Substitutions in a minibinder against a DUF1653 domain-containing protein

The target is a bacterial DUF1653 domain-containing protein.

Target sequence: MVGSGLADVRENALFGGMRDAPPQPTEPRPGLYRHYKDNPYRVTGLALHTETNEWMVVYEALYGGGGMFVRPAAMFVEMVEVGGRRVPRFARTGD

Starting binder sequence: QNPAAFFAEYMLDEDDIQSLLNYIRQQLKEGDLRGLSEIGRELRRYRRRQHRAARRRDKKELKRIAKEIEAYLEEQRKKYNLYELNVGWFRQ

Structure prediction before any mutation:
């Protein structure tokens, strides 16, 4: 069967990969971190985003007006380029 | 891939934007909260421009946008008497 009337085959994704959570990452550990722009943060832990199946870092800004944020763990731990050097987006500075 | 990571020194990070807005909110009087929303919209507009430029690997445009952001923040610093605001903080 060809043409504009092609039938779509749809599977119920609820029973597929959306229920298979990845293992919780070992990084970042809770503690104090410094963003590459030198602003301090505290990581409080990780949480699974049940709709995207991504582990999210829960963290708090320790400057300005503060705030609690979440970000995928992969992005939290990524390296970035600053002034031609590769540095962590967030570098652990303590407990 | 995240092309913004290759140009991080010019980019606004979203958590930096939100932390900055929280700071500004604490400095503003109740009647100025509409101004806070406008600042938030403008900063995120700049961030979208930066991401487009980063996808094109247009470092010259990224540098130009960074200077526009600094000028914009300096303007807000004067307008709202935010004398502790460091307009260059996102480039350090």
């Amino acid at each position: 069967m060809v043409g504009s009337g092609l039938a779509d085959v749809r599977e119920n994704a609820l029973f597929g990969g959306m229920r298979d959570a990845p293992p919780q990452p070992t990084e970042p550990r809770p503690g104090l971190y410094r963003h590459y722009k030198d602003n301090p943060y505290r990581v409080t832990g990780l949480a699974l985003h049940t709709e995207t199946n991504e582990w999210m870092v829960v963290y708090e800004a320790l400057y300005g007006g503060g705030g609690m944020f979440v970000r995928p763990a992969a992005m939290f731990v990524e390296m970035v380029e600053v002034g031609g050097r590769r540095v962590p987006r967030f570098a652990r500075t303590g407990d | 891939q995240n092309p913004a990571a290759f140009f991080a020194e010019y980019m606004l990070d979203e958590d930096d934007i939100q932390s900055l807005l929280n700071y500004i909110r604490q400095q503003l009087k109740e009647g100025d909260l509409r101004g806070l929303s406008e600042i938030g919209r403008e900063l995120r507009r700049y961030r979208r421009r930066q991401h487009r430029a980063a996808r094109r690997r247009d470092k010259k445009e990224l540098k130009r946008i960074a200077k526009e952001i600094e000028a914009y923040l300096e303007e807000q610093r004067k307008k709202y008497n935010l004398y502790e605001l460091n307009v260059g903080w996102f480039r350090q």

All structures and binding effects described here come from computation, and none has been measured.

1. The first mutant changes Asp16 to Tyr and Asn22 to Asp in the binder's second helix. The starting design has no reliable pose, so the old contacts are unknown. Owing to these substitutions, the complex is predicted to weaken. The mutant cannot be placed reliably either, which leaves the loss unexplained.

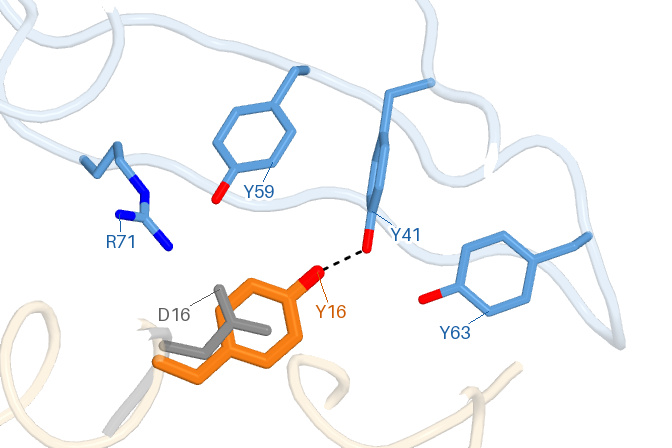
Asp16 to Tyr near target Tyr41, Tyr59, Tyr63 and Arg71, with the old binder laid onto the new pose (old side chain gray, new orange, target blue). Each close-up shows one of several predicted models, with close polar atoms joined by dashes; the description keeps to bonds found in a majority of the models.

2. Binder Glu14 changes to Arg and Asp16 to Leu, neither having known partners. By prediction, the pair is a loss for binding. The second helix gives up two negative charges, but with the pose still uncertain, no particular contact can be blamed.

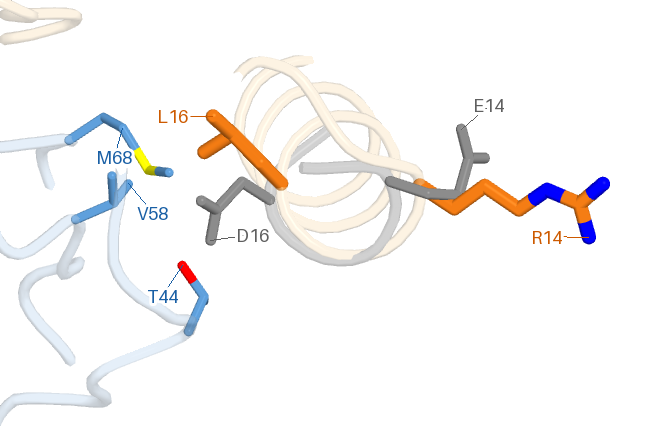
Glu14 to Arg and Asp16 to Leu near target Thr44, Val58 and Met68, with the old binder laid onto the new pose.

3. Glu9, in the binder's first helix and also without assignable contacts, changes to Gln. For binding to the target, this is computed to be harmful. No dependable pose emerges to explain why, and the starting design stays in place.

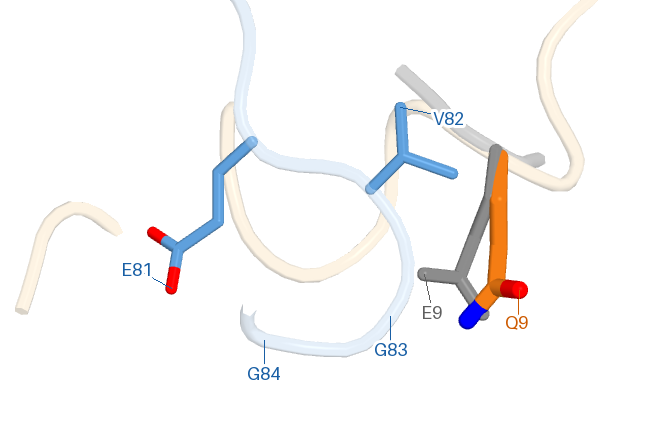
Glu9 to Gln beside target Glu81, Val82, Gly83 and Gly84.

4. Binder Asp16, its partners still undefined, changes to Glu. Owing to this substitution, the modelled complex strengthens greatly, and the mutant becomes the best design so far. The binder now has a defined pose, in which Glu16 lies against target Lys37 and forms a salt bridge with it. Since the charge is unchanged, the likely cause is reach: one more methylene group brings the carboxylate to the lysine.

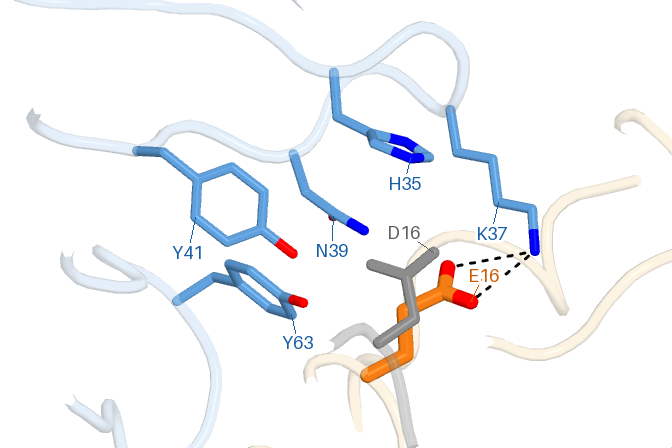
Asp16 to Glu among target His35, Lys37, Asn39, Tyr41 and Tyr63.

5. Binder Asn22, which rests on target Gly65 and hydrogen-bonds to the backbone of Gly66, changes to Leu. The substitution is a predicted loss for binding. Leucine keeps the Gly65 contact but has no polar group for the hydrogen bond. Binder Ser19 bonds to target Gly66 instead, apparently without making up the difference.

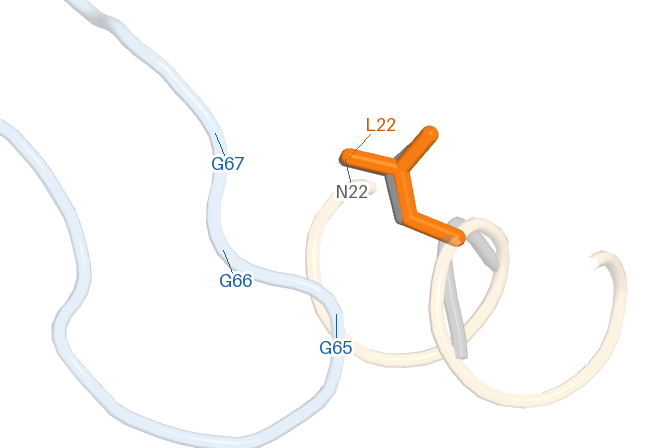
Asn22 to Leu beside target Gly65, Gly66 and Gly67.

6. Trp89, in the binder's C-terminal loop, grazes target Lys37 and Asn39 and changes to Phe. For predicted binding this is inconsequential, and it is not kept. Phe89 settles against target Lys37 while binder Asp15 stops packing against target Tyr41, so small effects may cancel.

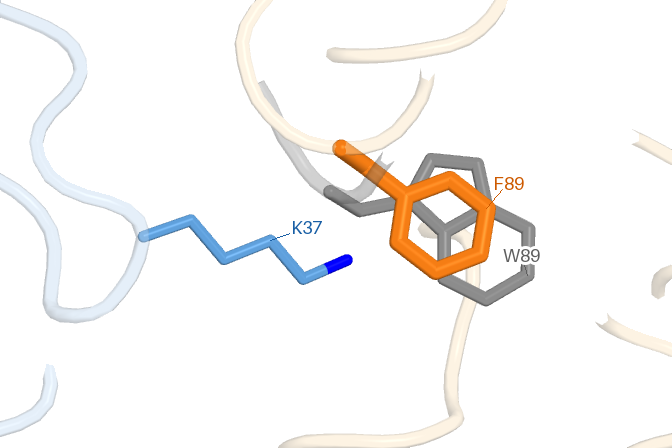
Trp89 to Phe beside target Lys37.

7. Binder Gln1 changes to Tyr and Asn22 to Tyr. The former only brushes target Arg86, while the latter holds target Gly65 and Gly66. With these substitutions, the computed complex weakens. Tyr1 finds no lasting partner, and Tyr22 spreads over target Gly65 to Gly67 without the hydrogen bond. Binder Ser19 again bonds to Gly66, and binder Asp15 loses its packing against target Tyr41. The parallel with Leu22 suggests that the asparagine amide matters, although Tyr1 may contribute.

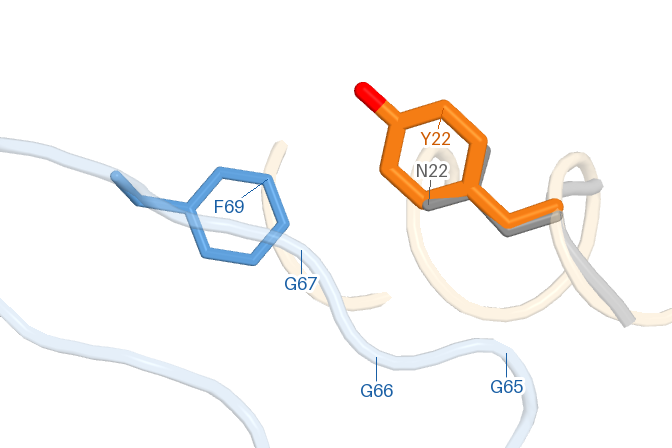
Asn22 to Tyr beside target Gly65, Gly66, Gly67 and Phe69.

8. Binder Ala8 changes to Ile and Gly88 to Thr. Ala8 nestles against target Tyr36 and Val80, its backbone bonded to Tyr36, while Gly88 skims target Asn39. In the model, the pair is a loss for binding. Neither new residue holds a contact. Binder Ala5 and Phe6 also release target Glu81, and binder Asp13 loses its salt bridge to target Arg89. The bulkier isoleucine may displace the first helix, though its effect is not isolated.

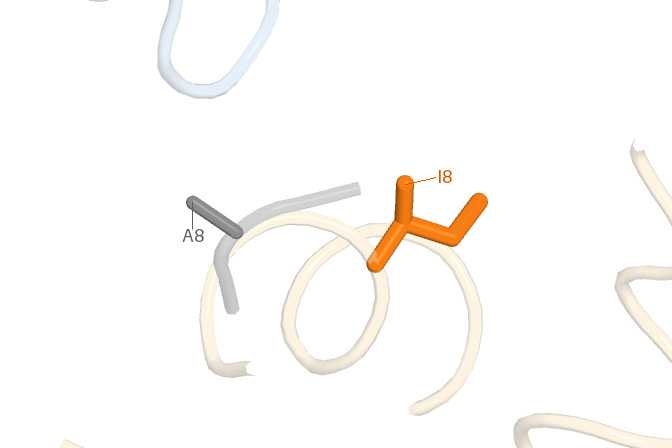
Ala8 to Ile, with the old binder laid onto the new pose and no target residue near enough to draw.

9. Binder Asp15 changes to Tyr. From the second helix, the aspartate hydrogen-bonds to target Tyr41 and Tyr59, lies against Tyr41 and Phe69, and forms a salt bridge with Arg71. For binding, the substitution is predicted to be severely harmful. The defined pose disappears, probably because a large neutral ring cannot replace a compact carboxylate among hydroxyl groups and a positive charge.

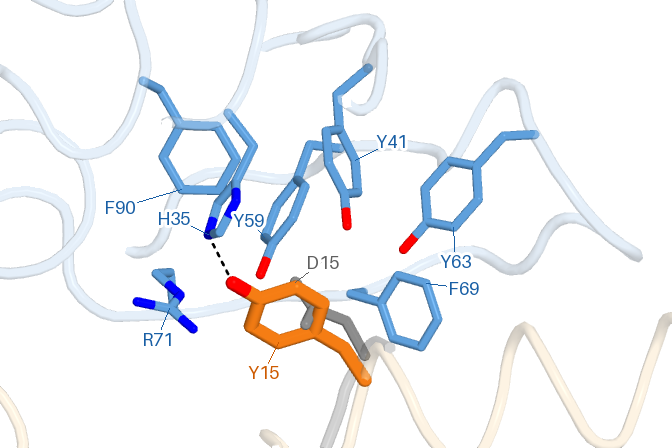
Asp15 to Tyr among target residues including Tyr41, Tyr59, Phe69 and Arg71.

10. Leu33, in the binder's third helix and without lasting target contact, changes to Ala. The modelled complex holds about as before, and the substitution is not kept. Alanine makes no steady contact either, as suits a position outside the interface.

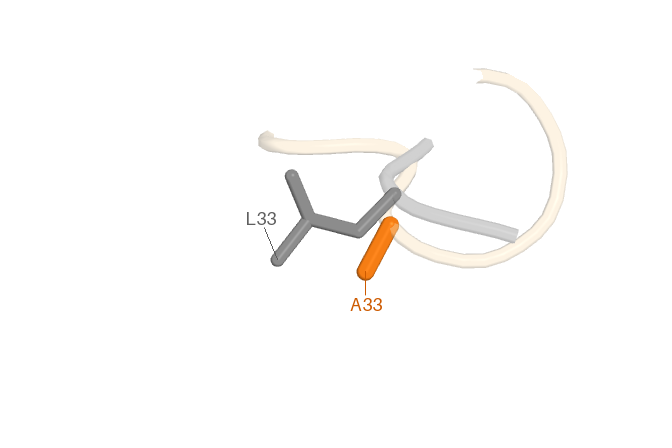
Leu33 to Ala, with no target residue near enough to draw.

11. Binder Ser19 changes to Val. The serine touches target Tyr63, hydrogen-bonds to its backbone, and shares a main-chain hydrogen bond with target Gly65. The substitution is a predicted gain for binding and joins Glu16 in the best design so far. Valine keeps the main-chain bond and fits against target Tyr63, Gly64 and Phe69. Nonpolar packing against these rings seems to outweigh losing both the serine hydroxyl and the contacts of binder Asp15 with target Tyr41.

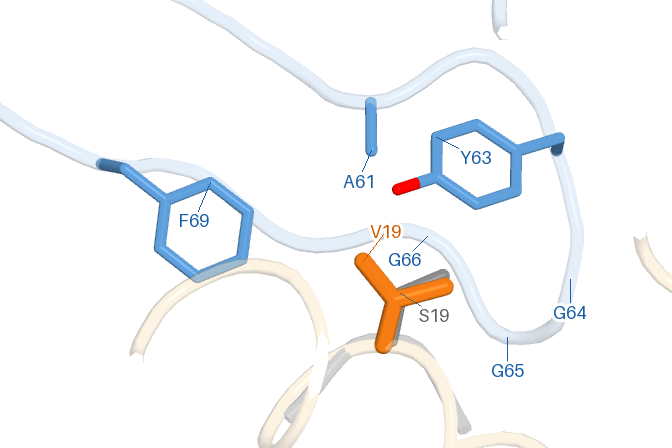
Ser19 to Val among target residues including Tyr63, Gly64, Gly65 and Phe69.

12. Binder Phe6 changes to Val and Asp13 to Lys. Phe6 leans on target Glu81, and Asp13, in the loop between the first two helices, forms salt bridges with target Arg71 and Arg89. Owing to the pair, the complex is predicted to weaken sharply. No reliable pose remains. Repulsion between lysine and the arginines is the likely cause, but Val6 may share the blame.

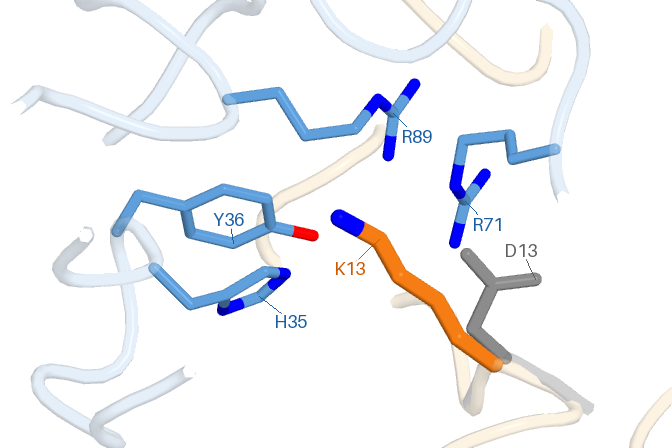
Asp13 to Lys near target His35, Tyr36, Arg71 and Arg89, with the mutant laid onto the earlier pose.

13. Binder Ala5 changes to Asn and Trp89 to Leu. Ala5 touches target Val80 and pairs its backbone with that of Glu81, while Trp89 now rests on target Gly64. By computation, the pair is a gain for binding, and both enter the best design so far. Asn5 keeps alanine's contacts and adds hydrogen bonds to target Glu78 and Arg89. The Leu89 backbone bonds to target Lys37, while binder Phe6 leaves target Glu81. The added bonds plausibly explain the gain, but the credit cannot be divided.

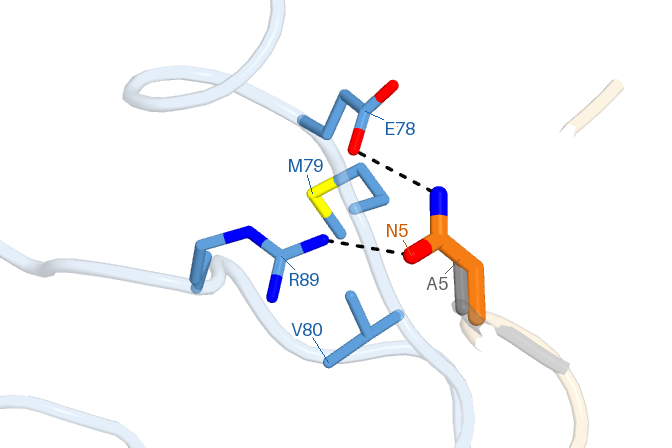
Ala5 to Asn beside target Glu78, Met79, Val80 and Arg89.

14. Binder Glu16 changes to Arg and Val19 to Leu. Glu16 pairs with target Lys37, and Val19 fits against target Tyr63, Gly64 and Phe69. For expected binding, the combination is very harmful. The pose becomes uncertain. Arginine may repel the lysine, leucine may crowd the space that valine fills, or both may occur.

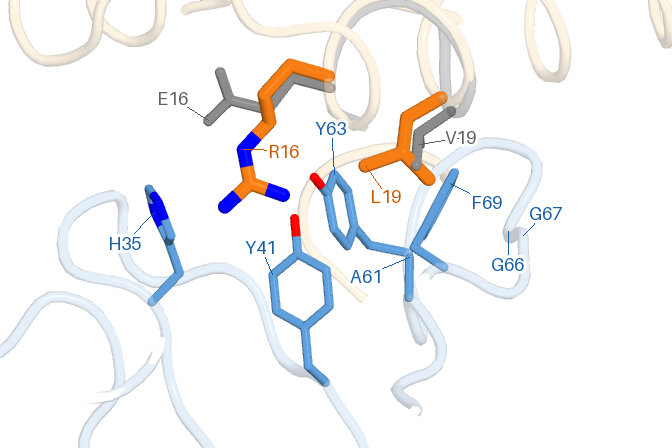
Glu16 to Arg and Val19 to Leu near target His35, Tyr41, Tyr63 and Phe69, with the mutant laid onto the earlier pose.

15. Binder Phe7, which grazes target Glu81, changes to Glu, and Tyr83, a loop residue with no steady partner, to Ser. The predicted complex stays much as it was, and neither is kept. Glu7 bonds to the backbones of target Glu81 and Gly83, while Ser83 stays free. Binder Phe6 and Glu9 gain packing against target Glu81 and Val82 respectively, and binder Arg57 forms a salt bridge with Glu81. Repulsion between Glu7 and that same glutamate may offset these additions.

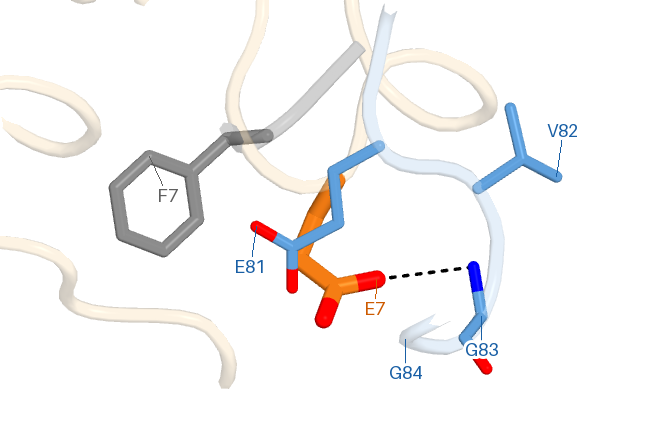
Phe7 to Glu beside target Glu81, Val82, Gly83 and Gly84.

16. Gln26, in the binder's second helix and in faint contact with target Gly65, changes to His. The substitution is neutral for predicted binding and is set aside. Histidine touches Gly65 just as lightly, which suggests a position at the rim of the interface.

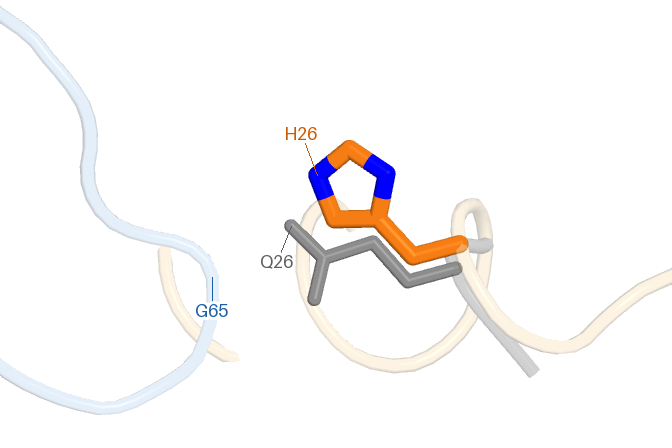
Gln26 to His beside target Gly65.

17. Binder Val87, a loop residue that skims target Tyr63 and Gly64, changes to Ile. For computed binding this makes little difference, and valine stays. Isoleucine also reaches target Asn39, but all its contacts seem too slight to matter.

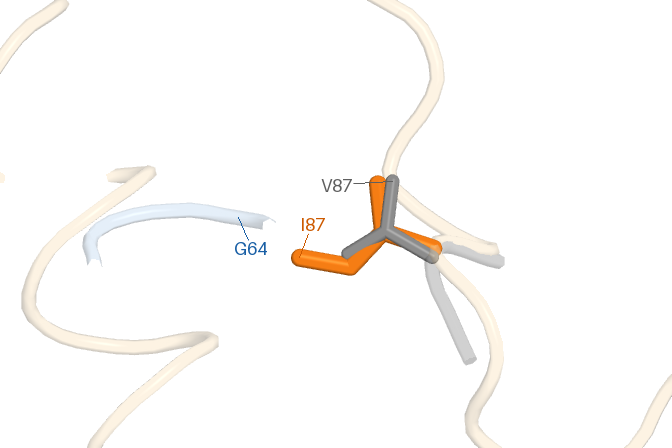
Val87 to Ile beside target Gly64.

18. Binder Ala8 changes to Trp. The alanine sits against target Tyr36 and Val80, its backbone bonded to Tyr36 and Glu81. Owing to this substitution, the modelled complex weakens. Tryptophan keeps the Tyr36 bond and touches target Val80 and Arg89, but loses the Tyr36 packing and the Glu81 bond. Binder Asn5 also loses target Glu78, Val80 and Arg89. As with Ile8, extra bulk appears to unseat the first helix.

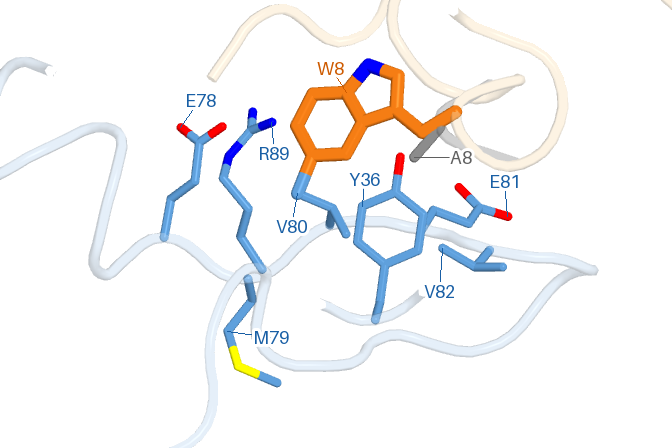
Ala8 to Trp among target residues including Tyr36, Glu78, Val80, Glu81 and Arg89.

19. Binder Tyr23, which lies against target Gly64, changes to Glu. By prediction, this is neither a gain nor a loss for binding, and tyrosine stays. Glutamate makes the same contact, so the aromatic ring seems dispensable.

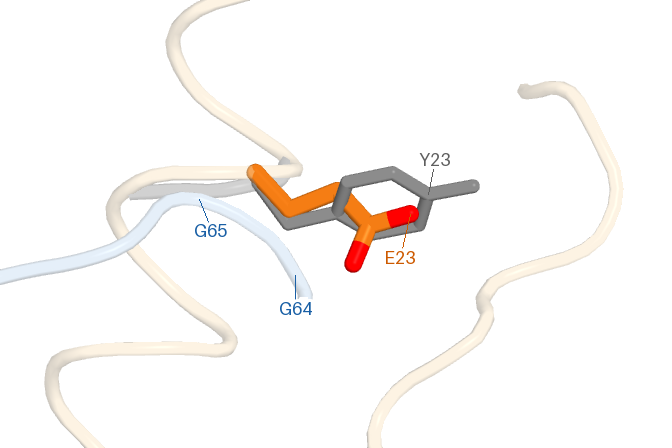
Tyr23 to Glu beside target Gly64 and Gly65.

The best design overall is mutant 13, which carries Ala5 to Asn, Asp16 to Glu, Ser19 to Val and Trp89 to Leu. It has a confidently modelled interface and is predicted to bind far better than the starting design.

Final binder sequence: QNPANFFAEYMLDEDEIQVLLNYIRQQLKEGDLRGLSEIGRELRRYRRRQHRAARRRDKKELKRIAKEIEAYLEEQRKKYNLYELNVGLFRQ

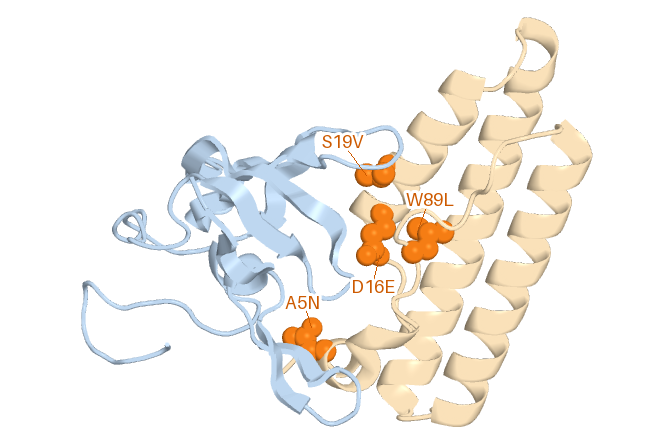
The final complex, with the target pale blue, the binder pale orange and the side chains that differ from the start as orange spheres.

Against this target, the predictions favor an acidic cluster around the start of the binder's second helix. Asp13 pairs with target Arg71 and Arg89, Asp15 with target Arg71 and Tyr59, and Glu16 with target Lys37, where the longer acid does much better. Further along, they favor a compact nonpolar valine at binder position 19, against target Tyr63 and Phe69, and an asparagine at 22 that bonds to the target's glycine-rich loop.

In the binder's first helix, they favor a small alanine at 8, against target Tyr36 and Val80. A hydrogen-bonding asparagine at 5 is supported only together with Leu89, in a tail that binds largely through its backbone. Binder positions 23, 26, 33 and 87 tolerate the substitutions tried. The predictions argue against bulk at 8 or 15, against losing the amide at 22 and, on the evidence of paired substitutions, against positive charge at 13 or 16.